A histidine near the end of a helix, just before the chain turns into a short loop, marked the site studied here on large ribosomal subunit protein bL9 from Chloroflexota. The binder was an antibody Fv. All structures and binding effects below were predicted by a model, and experiments might show something different.

Target sequence, possibly a single domain: MKVLLLQDVEHLGKAGEIKDVSGGFGRNYLLPKGFAVLATKSQVKQAEERLAAQRRKAEAARKEAEALAARLAELTLTFTVKVGEQDRLYGSVTNADIAAKLHEVAGIEIDRRKIGLEDPIKRTGEYEVPVELMSGVSSTLKVVVVGE

Starting Fv: VH: DVQLQESGPSLVKPSQTLSLTCSVTGDPFGYYSYSWIRKFPGNRLEYMGYVGKSGSATYNPSLKSRISITRDTSKNQYYLDLNSVTTEDTATYYCANYVLDYWGQGTLVTVSA VL: DIVLTQSPATLSVTPGNSVSLSCRASQSVSDNLHWYQQKSHESPRLLIKAVKTLNSGIPSRFSGSGSGTDFTLSINSVETEDFGMYFCQQSSSKHSTFGGGTKLEIK

The predicted pose of the binder on its target:
């Protein structure tokens, strides 16, 4: 049987969703408790249209994230820092520093927690730093650290 | 590509608040920060400030007592409020992204009694 | 604030000739200096970013040079579409500023 949920039901769905449930579960639990009502043909159609709209929105969002990933892959973030012996920095370059440089260079704000720098950069060199934009969409920032 | 369009009143009276909207397409996640810039008669440009993804704003120090820049990410809209305007605030107002490579078409606002 | 001084204020040129526009900063802006064009009734257009990097779609007759406090925009063989206002802008500090502009006009 198809039911329209009137409230969130744990392990089944959220309020406003239509779910196909066993007749016993619907008749003996969901309906008597007031957690759901029998879904009308109109309610089923409206739920299907809402799901289709959600899918189109998700596809558009993914395409925009992929476009941003491509733009990020073209960037090189250069840090010019003071160095000591053996190309070692006096300080470090952190994921927060990378986020700040990205905003300075491109005006793009990425949460520093989405910048996959395991340890601060403590030596000069070229680094490829992963950035997560959304689930399944990531990019790689080229980070170049040079001495003064 | 990001596209921006300014909207709002073209005439504001002195002492009132000037309120403008920037509508943005091509940035549905709001990854960019957005700026407001104005051009006075005589072709002088003034950077007014910007608002980031978090909603935190940075303002031109000369305006910070009168200016508010805010955002509504669900609408992809960015707002400028400038309080207590005078005739010296007559200018063409632009929105742009933070690095200023995408600009709106601009809107002329005249402050006049 | 970092003051950007552009010179000359007006530059008259015959199409086909080359010109240079100056921007001087009151303190070092490193390479955070950008150039914009604005024609009558149009929005500003980014020409050159980070001193010398030509923005996408900008003709190669535009070039930039300089560092620190002294910067130059060069236009090789000016075309009639190039007339208008030119601004420099610094992004070295949190509070960005613009130069006063140079008007490029037909002689």
């Amino acid at each position: 049987m198809k039911v329209l949920l009137l409230q969130d039901v744990e392990h089944l769905g959220k309020a406003g969703e239509i779910k196909d449930v066993s007749g016993g579960f619907g008749r003996n639990y969901l309906l008597p408790k007031g957690f759901a009502v029998l879904a009308t043909k109109s309610q089923v159609k409206q739920a299907e249209e809402r799901l289709a709209a959600q899918r189109r929105k998700a596809e558009a969002a993914r395409k925009e994230a992929e476009a941003l990933a491509a733009r990020l892959a073209e960037l090189t973030l250069t840090f010019t820092v003071k160095v000591g012996e053996q190309d070692r920095l006096y300080g470090s370059v952190t994921n927060a520093d990378i986020a700040a440089k990205l905003h300075e260079v491109a005006g793009i704000e990425i949460d520093r927690r989405k910048i996959g720098l395991e340890d601060p950069i403590k030596r000069t060199g070229e680094y490829e730093v992963p950035v997560e934009l959304m689930s399944g969409v990531s990019s790689t920032l080229k980070v170049v650290v040079v001495g003064e | 590509d990001v596209q921006l369009q300014e909207s709002g009143p073209s005439l504001v009276k002195p002492s009132q608040t000037l309120s403008l909207t920037c509508s943005v397409t091509g940035d549905p996640f709001g990854y960019y920060s957005y700026s407001w810039i104005r051009k006075f008669p005589g072709n002088r440009l003034e950077y007014m400030g910007y608002v980031g993804k978090s909603g935190s704003a940075t303002y031109n120090p000369s305006l910070k007592s009168r200016i508010s820049i805010t955002r509504d990410t669900s609408k992809n809209q960015y707002y400028l409020d400038l309080n207590s305007v005078t005739t010296e605030d007559t200018a063409t107002y632009y929105c742009a992204n933070y690095v200023l490579d995408y600009w709106g078409q601009g809107t002329l606002v005249t402050v006049s009694a | 604030d970092i003051v950007l001084t552009q010179s000359p204020a007006t530059l008259s040129v015959t199409p086909g000739n080359s010109v240079s526009l100056s921007c001087r900063a009151s303190q070092s802006v490193s390479d955070n200096l950008h150039w914009y064009q604005q024609k009558s009734h149009e929005s500003p257009r980014l020409l050159i970013k980070a001193v010398k990097t030509l923005n996408s779609g900008i003709p190669s007759r535009f070039s930039g040079s300089g560092s620190g406090t002294d910067f130059t925009l060069s236009i090789n063989s000016v075309e009639t579409e190039d007339f208008g206002m030119y601004f420099c802008q610094q992004s070295s500090s949190k509070h960005s500023t613009f130069g006063g502009g140079t008007k490029l006009e037909i002689k």

Numbering runs sequentially along each chain, rather than by an antibody scheme. Binder residues are marked heavy or light, and all others belong to the target.

At the start, heavy CDR-H1 lay across the target helix bearing E64 and L68 and formed backbone hydrogen bonds with the loop at G107 and E109. Heavy CDR-H2 reached H103 and E109, while heavy CDR-H3 rested on H103, A106 and G107. Each mutant was made from the incumbent, the best design up to that point, and compared with it.

The first mutant combined heavy Y31R in CDR-H1 with heavy Y98A in CDR-H3, and its predicted binding was judged far worse. Heavy Y31 had packed against L68, I110 and L133, and heavy Y98 against H103 and G107. The mutant could not be placed reliably on the target, so its contacts were unknown. Removing both aromatic rings probably cost too much packing, but the blame could not be divided.

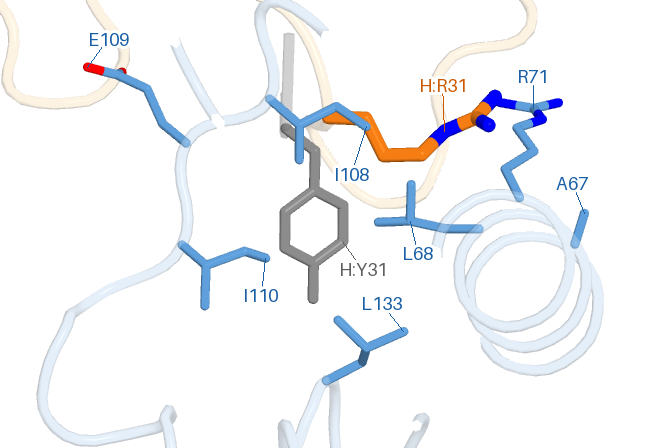
Heavy Y31R laid onto the earlier pose near L68, I110 and L133, with the old side chain gray, the new one orange and target residues blue. Each close-up shows one of several predicted models, with close polar atoms joined by dashes; the text counts only contacts that most of the models share.

Under heavy S33T in CDR-H1 and light N32H in CDR-L1, the modelled interface became stronger. Heavy T33 kept the serine's hydrogen bond to H103 and its backbone bond with G107, and added packing against E109. Light H32 rested on E104, which the asparagine had only grazed, although heavy Y50 lost contact with H103. Either larger side chain might have filled spare room. The pair was carried forward together as the new incumbent.

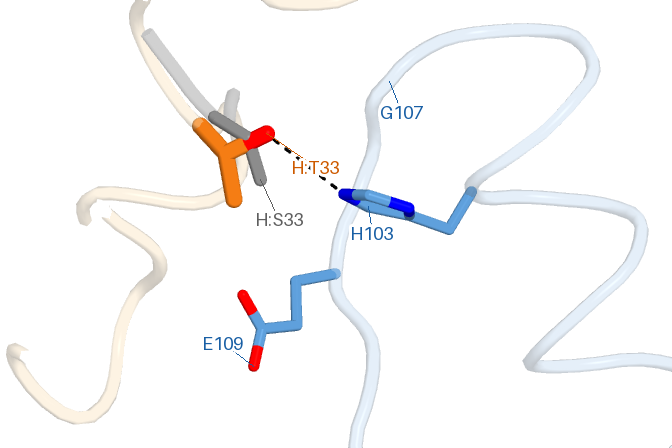
Heavy S33T with target residues H103, G107 and E109.

As a result of heavy Y31R alone, predicted affinity decreased. The arginine formed a salt bridge with E64 and kept both the L68 contact and the backbone bond with E109. However, it gave up the tyrosine's packing on I110 and L133 and its hydrogen bond to the L133 backbone. A charge pair apparently could not make up for a ring seated among hydrophobic side chains.

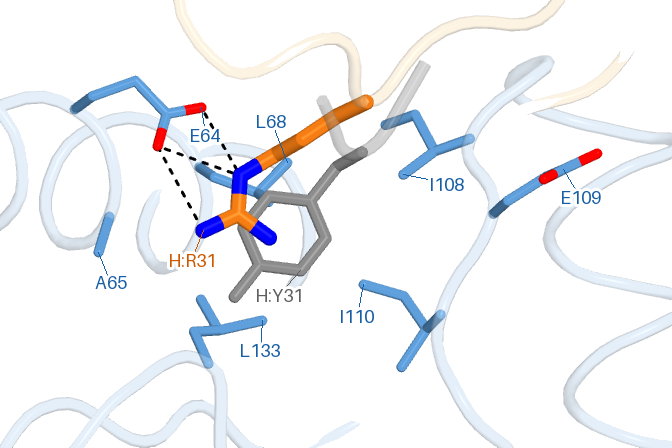
Heavy Y31R with target residues E64, L68, E109, I110 and L133.

With heavy Y31S, the binder appeared in the model to hold the target less tightly. Of the tyrosine's contacts, only the backbone bond with E109 survived. Serine has a hydroxyl but lacks the reach and surface to cover L68, I110 and L133, which again suggested that the ring mattered.

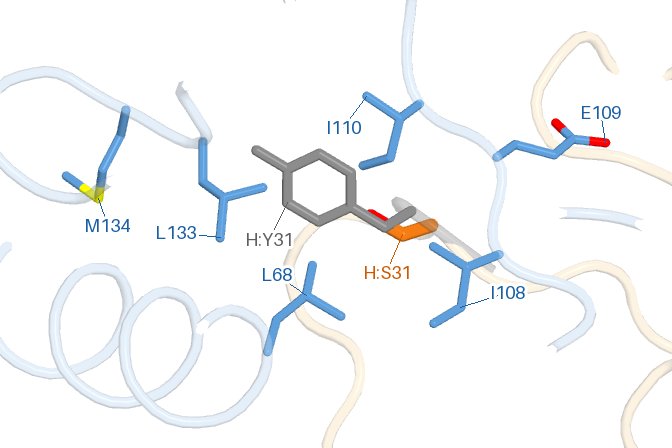
Heavy Y31S with target residues L68, E109, I110 and L133.

The heavy Y98H mutant was set against the incumbent, and its computed binding was judged worse. Histidine packed on H103 and G107, as tyrosine had. Heavy T33 and heavy Y50 gained packing on H103, while heavy F29 lost A65 and heavy Y31 lost I110. The smaller, more polar ring may have been a poorer cover for this surface, though its own contacts did not explain the drop.

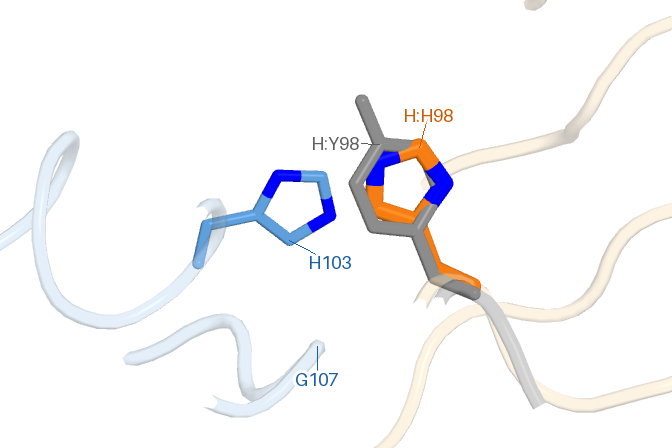
Heavy Y98H with target residues H103 and G107.

Under heavy S54R in CDR-H2, the predicted interface was neither stronger nor weaker. Serine and arginine both merely brushed E109, and no salt bridge formed despite the opposite charges. The position seemed too peripheral to matter, and the incumbent stayed.

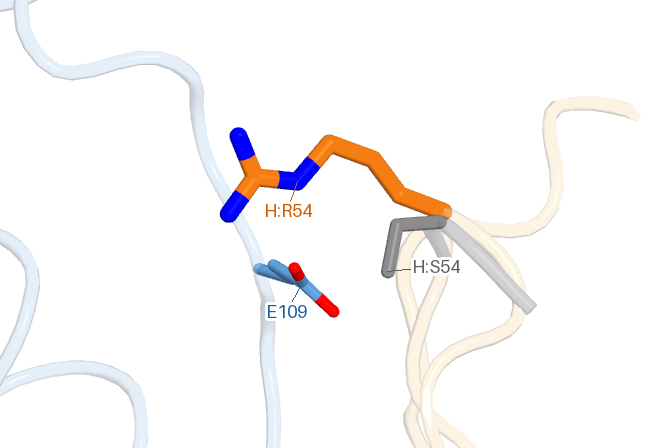
Heavy S54R with target residue E109.

After heavy P28V and heavy F29W, both in CDR-H1, predicted affinity held about level. Heavy V28 kept the proline's packing on E64 and added a backbone hydrogen bond to it, but lost A61. Heavy W29 retained A61 and M134 and hydrogen-bonded to the A61 backbone, but lost A65. Heavy Y50 also regained H103. Gains and losses may have cancelled, and neither substitution was kept.

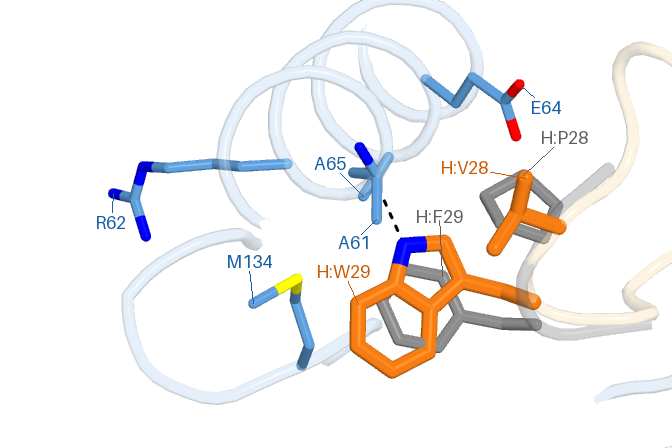
Heavy P28V and heavy F29W with target residues A61, E64, A65 and M134.

With heavy S54R and heavy V99T, the binder was predicted to bind less tightly. Heavy R54 only skimmed E109 and D111, and heavy T99, in CDR-H3, sat on A106 as the valine had. Since heavy S54R alone had made little difference, the threonine was the likelier cause. It replaces a methyl with a hydroxyl, which plausibly suited the nonpolar A106 less well.

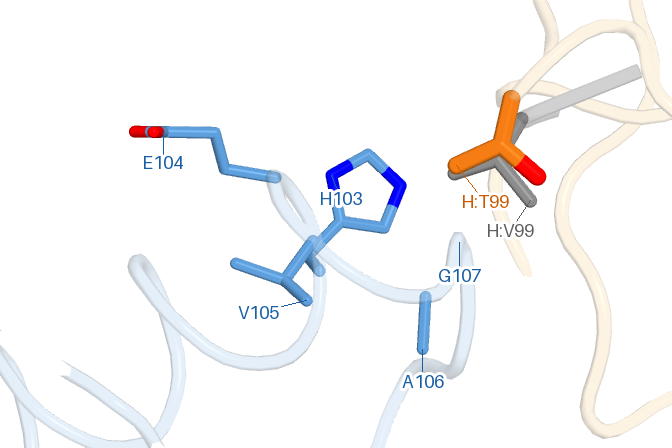
Heavy V99T with A106 and neighboring target residues H103, E104, V105 and G107.

The heavy P28F mutant came next, and its predicted binding was judged far better. Proline had touched A61 and E64, whereas phenylalanine lay farther along the helix, on A67, L68 and R71. The surrounding contacts changed too. Heavy D27 reached A67, and the backbones of heavy F29 and heavy G30 hydrogen-bonded to E64. Heavy F29 left A61 and A65, and heavy Y31 lost its bond to L133. The large ring probably covered a nonpolar patch beyond the reach of proline or valine, and removing proline may also have freed the loop. This mutant became the incumbent.

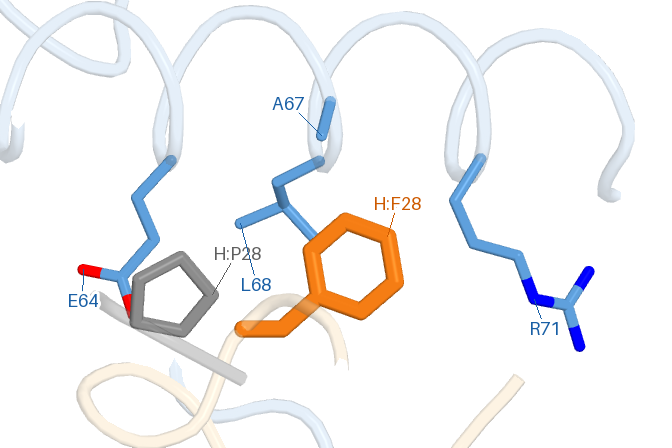
Heavy P28F with target residues E64, A67, L68 and R71, the old binder laid onto the new pose.

Under heavy T33A and heavy Y98A, the interface was predicted to become much weaker. Heavy T33 had hydrogen-bonded to H103 and E109, and heavy Y98 had covered H103 and G107. No dependable binding arrangement emerged for the mutant. Stripping two partners from H103 at once was a plausible cause, but neither substitution was isolated.

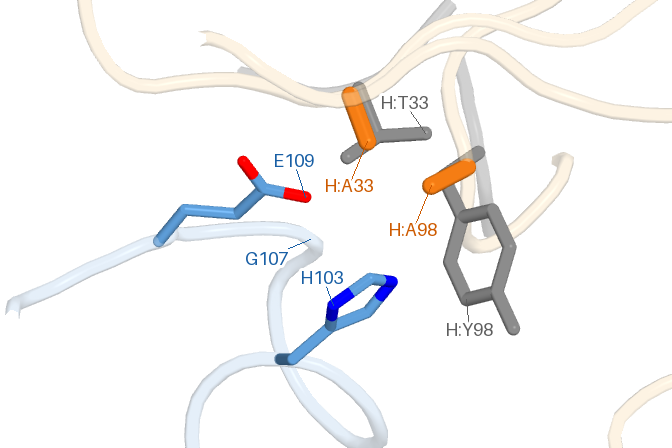
Heavy T33A and heavy Y98A with target residues H103, G107 and E109.

As a result of heavy Y98R, computed affinity fell sharply. Arginine still touched G107 but no longer packed on H103, and heavy F29 lost its backbone bond to E64. Together with the histidine mutant, this suggested that H103 was best covered by a broad, uncharged ring.

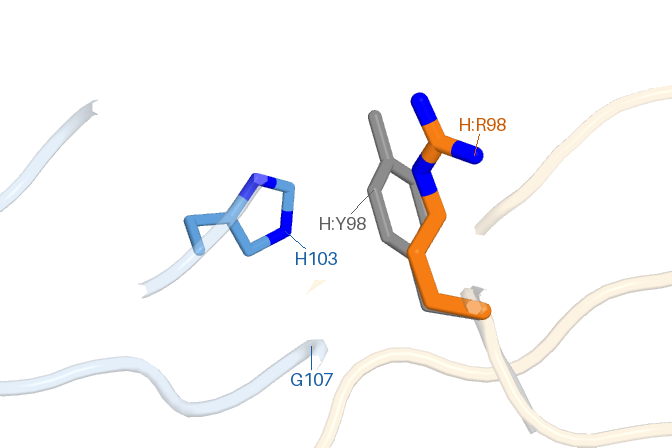
Heavy Y98R with target residues H103 and G107.

With heavy Y31S, now on the incumbent carrying heavy F28, the modelled binder held the target far less tightly. Serine kept the backbone bond with E109 but lost the packing on E64, L68 and I110. The binder also shifted, with heavy F28 leaving A67 and L68 and heavy D27 leaving A67. The tyrosine may have helped seat the phenylalanine, which would explain why its removal cost more than before.

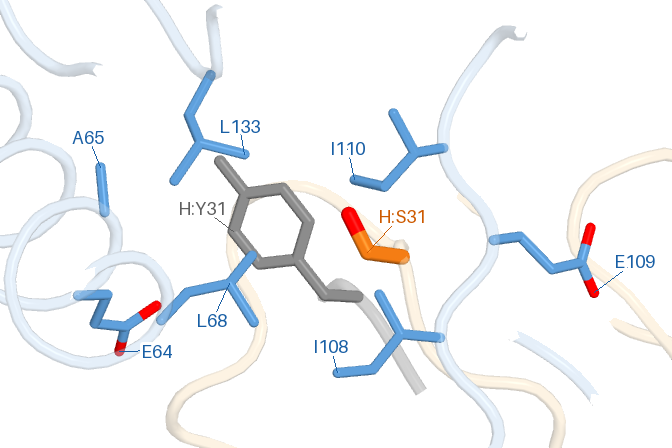
Heavy Y31S with target residues E64, L68, E109 and I110.

The mutant with heavy G30R and heavy Y32V, both in CDR-H1, was judged better in predicted binding. Glycine had offered only a backbone bond to E64, while arginine packed on A61 and E64 and formed a salt bridge with the latter. Heavy V32 made only slight contact with G107, where tyrosine had packed on G107 and I108, and heavy D27 lost A67. The salt bridge was a plausible benefit, this time gained with heavy Y31 intact, but the two substitutions were not separated. Both entered the new incumbent.

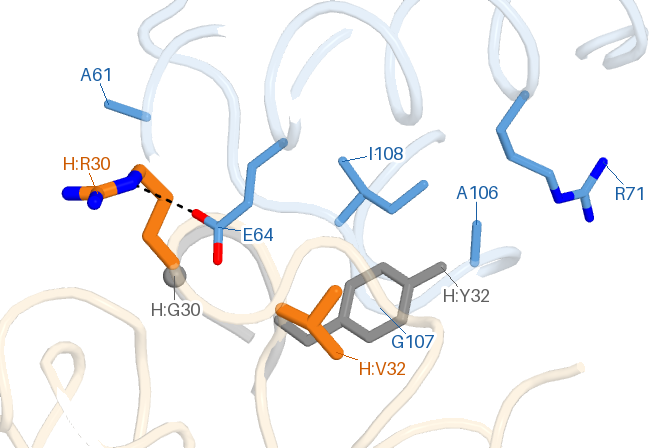
Heavy G30R and heavy Y32V with target residues A61, E64, G107 and I108.

Under heavy F29K and heavy V99W, the predicted interface became far weaker. By then heavy F29 only grazed E64, while heavy V99 packed on V105 and A106. The model found no trustworthy placement for this mutant. Tryptophan may have been too bulky for the helix end, or lysine may have unsettled heavy CDR-H1.

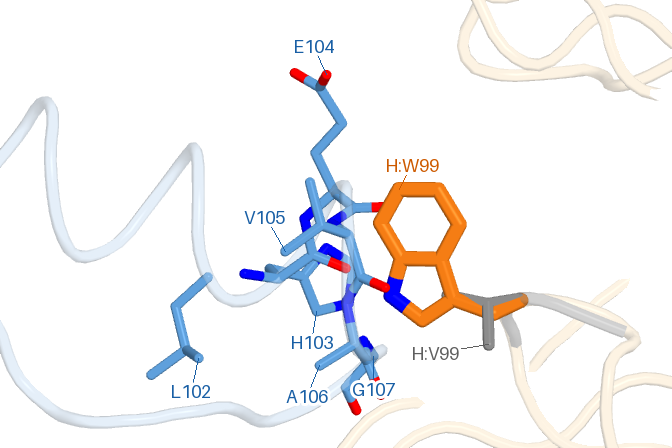
Heavy V99W laid onto the earlier pose near target residues H103, V105 and A106.

The best design overall carried heavy P28F, heavy G30R, heavy Y32V, heavy S33T and light N32H. It was predicted to bind far better than the starting Fv, and its interface was modelled with confidence.

Final Fv: VH: DVQLQESGPSLVKPSQTLSLTCSVTGDFFRYVTYSWIRKFPGNRLEYMGYVGKSGSATYNPSLKSRISITRDTSKNQYYLDLNSVTTEDTATYYCANYVLDYWGQGTLVTVSA VL: DIVLTQSPATLSVTPGNSVSLSCRASQSVSDHLHWYQQKSHESPRLLIKAVKTLNSGIPSRFSGSGSGTDFTLSINSVETEDFGMYFCQQSSSKHSTFGGGTKLEIK

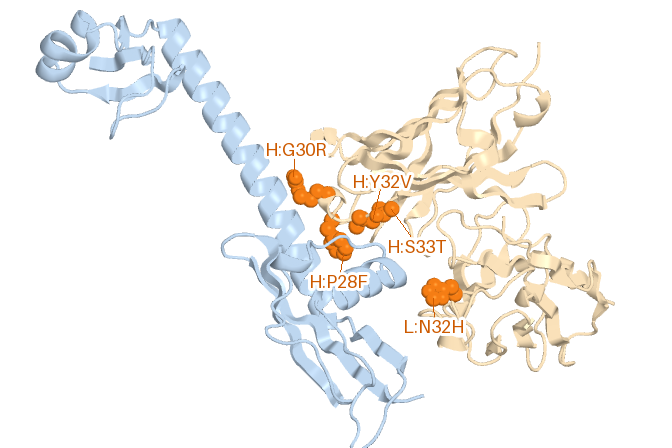
The final complex, with the target pale blue, the binder pale orange and the side chains that differ from the start as orange spheres.

Overall, the predictions favored aromatic side chains at three positions: phenylalanine at heavy 28 against A67, L68 and R71, tyrosine at heavy 31 against L68 and I110, and tyrosine at heavy 98 against H103 and G107. A compact nonpolar side chain suited heavy 99, beside V105 and A106. Polar contacts surrounded this packing. Heavy R30 paired with E64, heavy T33 bonded to H103 and E109, and light H32 bonded to E104, though each arrived alongside another substitution. Backbone bonds from heavy 31, heavy 33 and heavy 53 held the target loop at G107 and E109.

The predictions argued against replacing either key tyrosine with a small, more polar or charged residue, even for a salt bridge. Less firmly, they disfavored added polarity or bulk at heavy 99, and they showed no benefit from a positive charge at heavy 54, on the rim of the interface.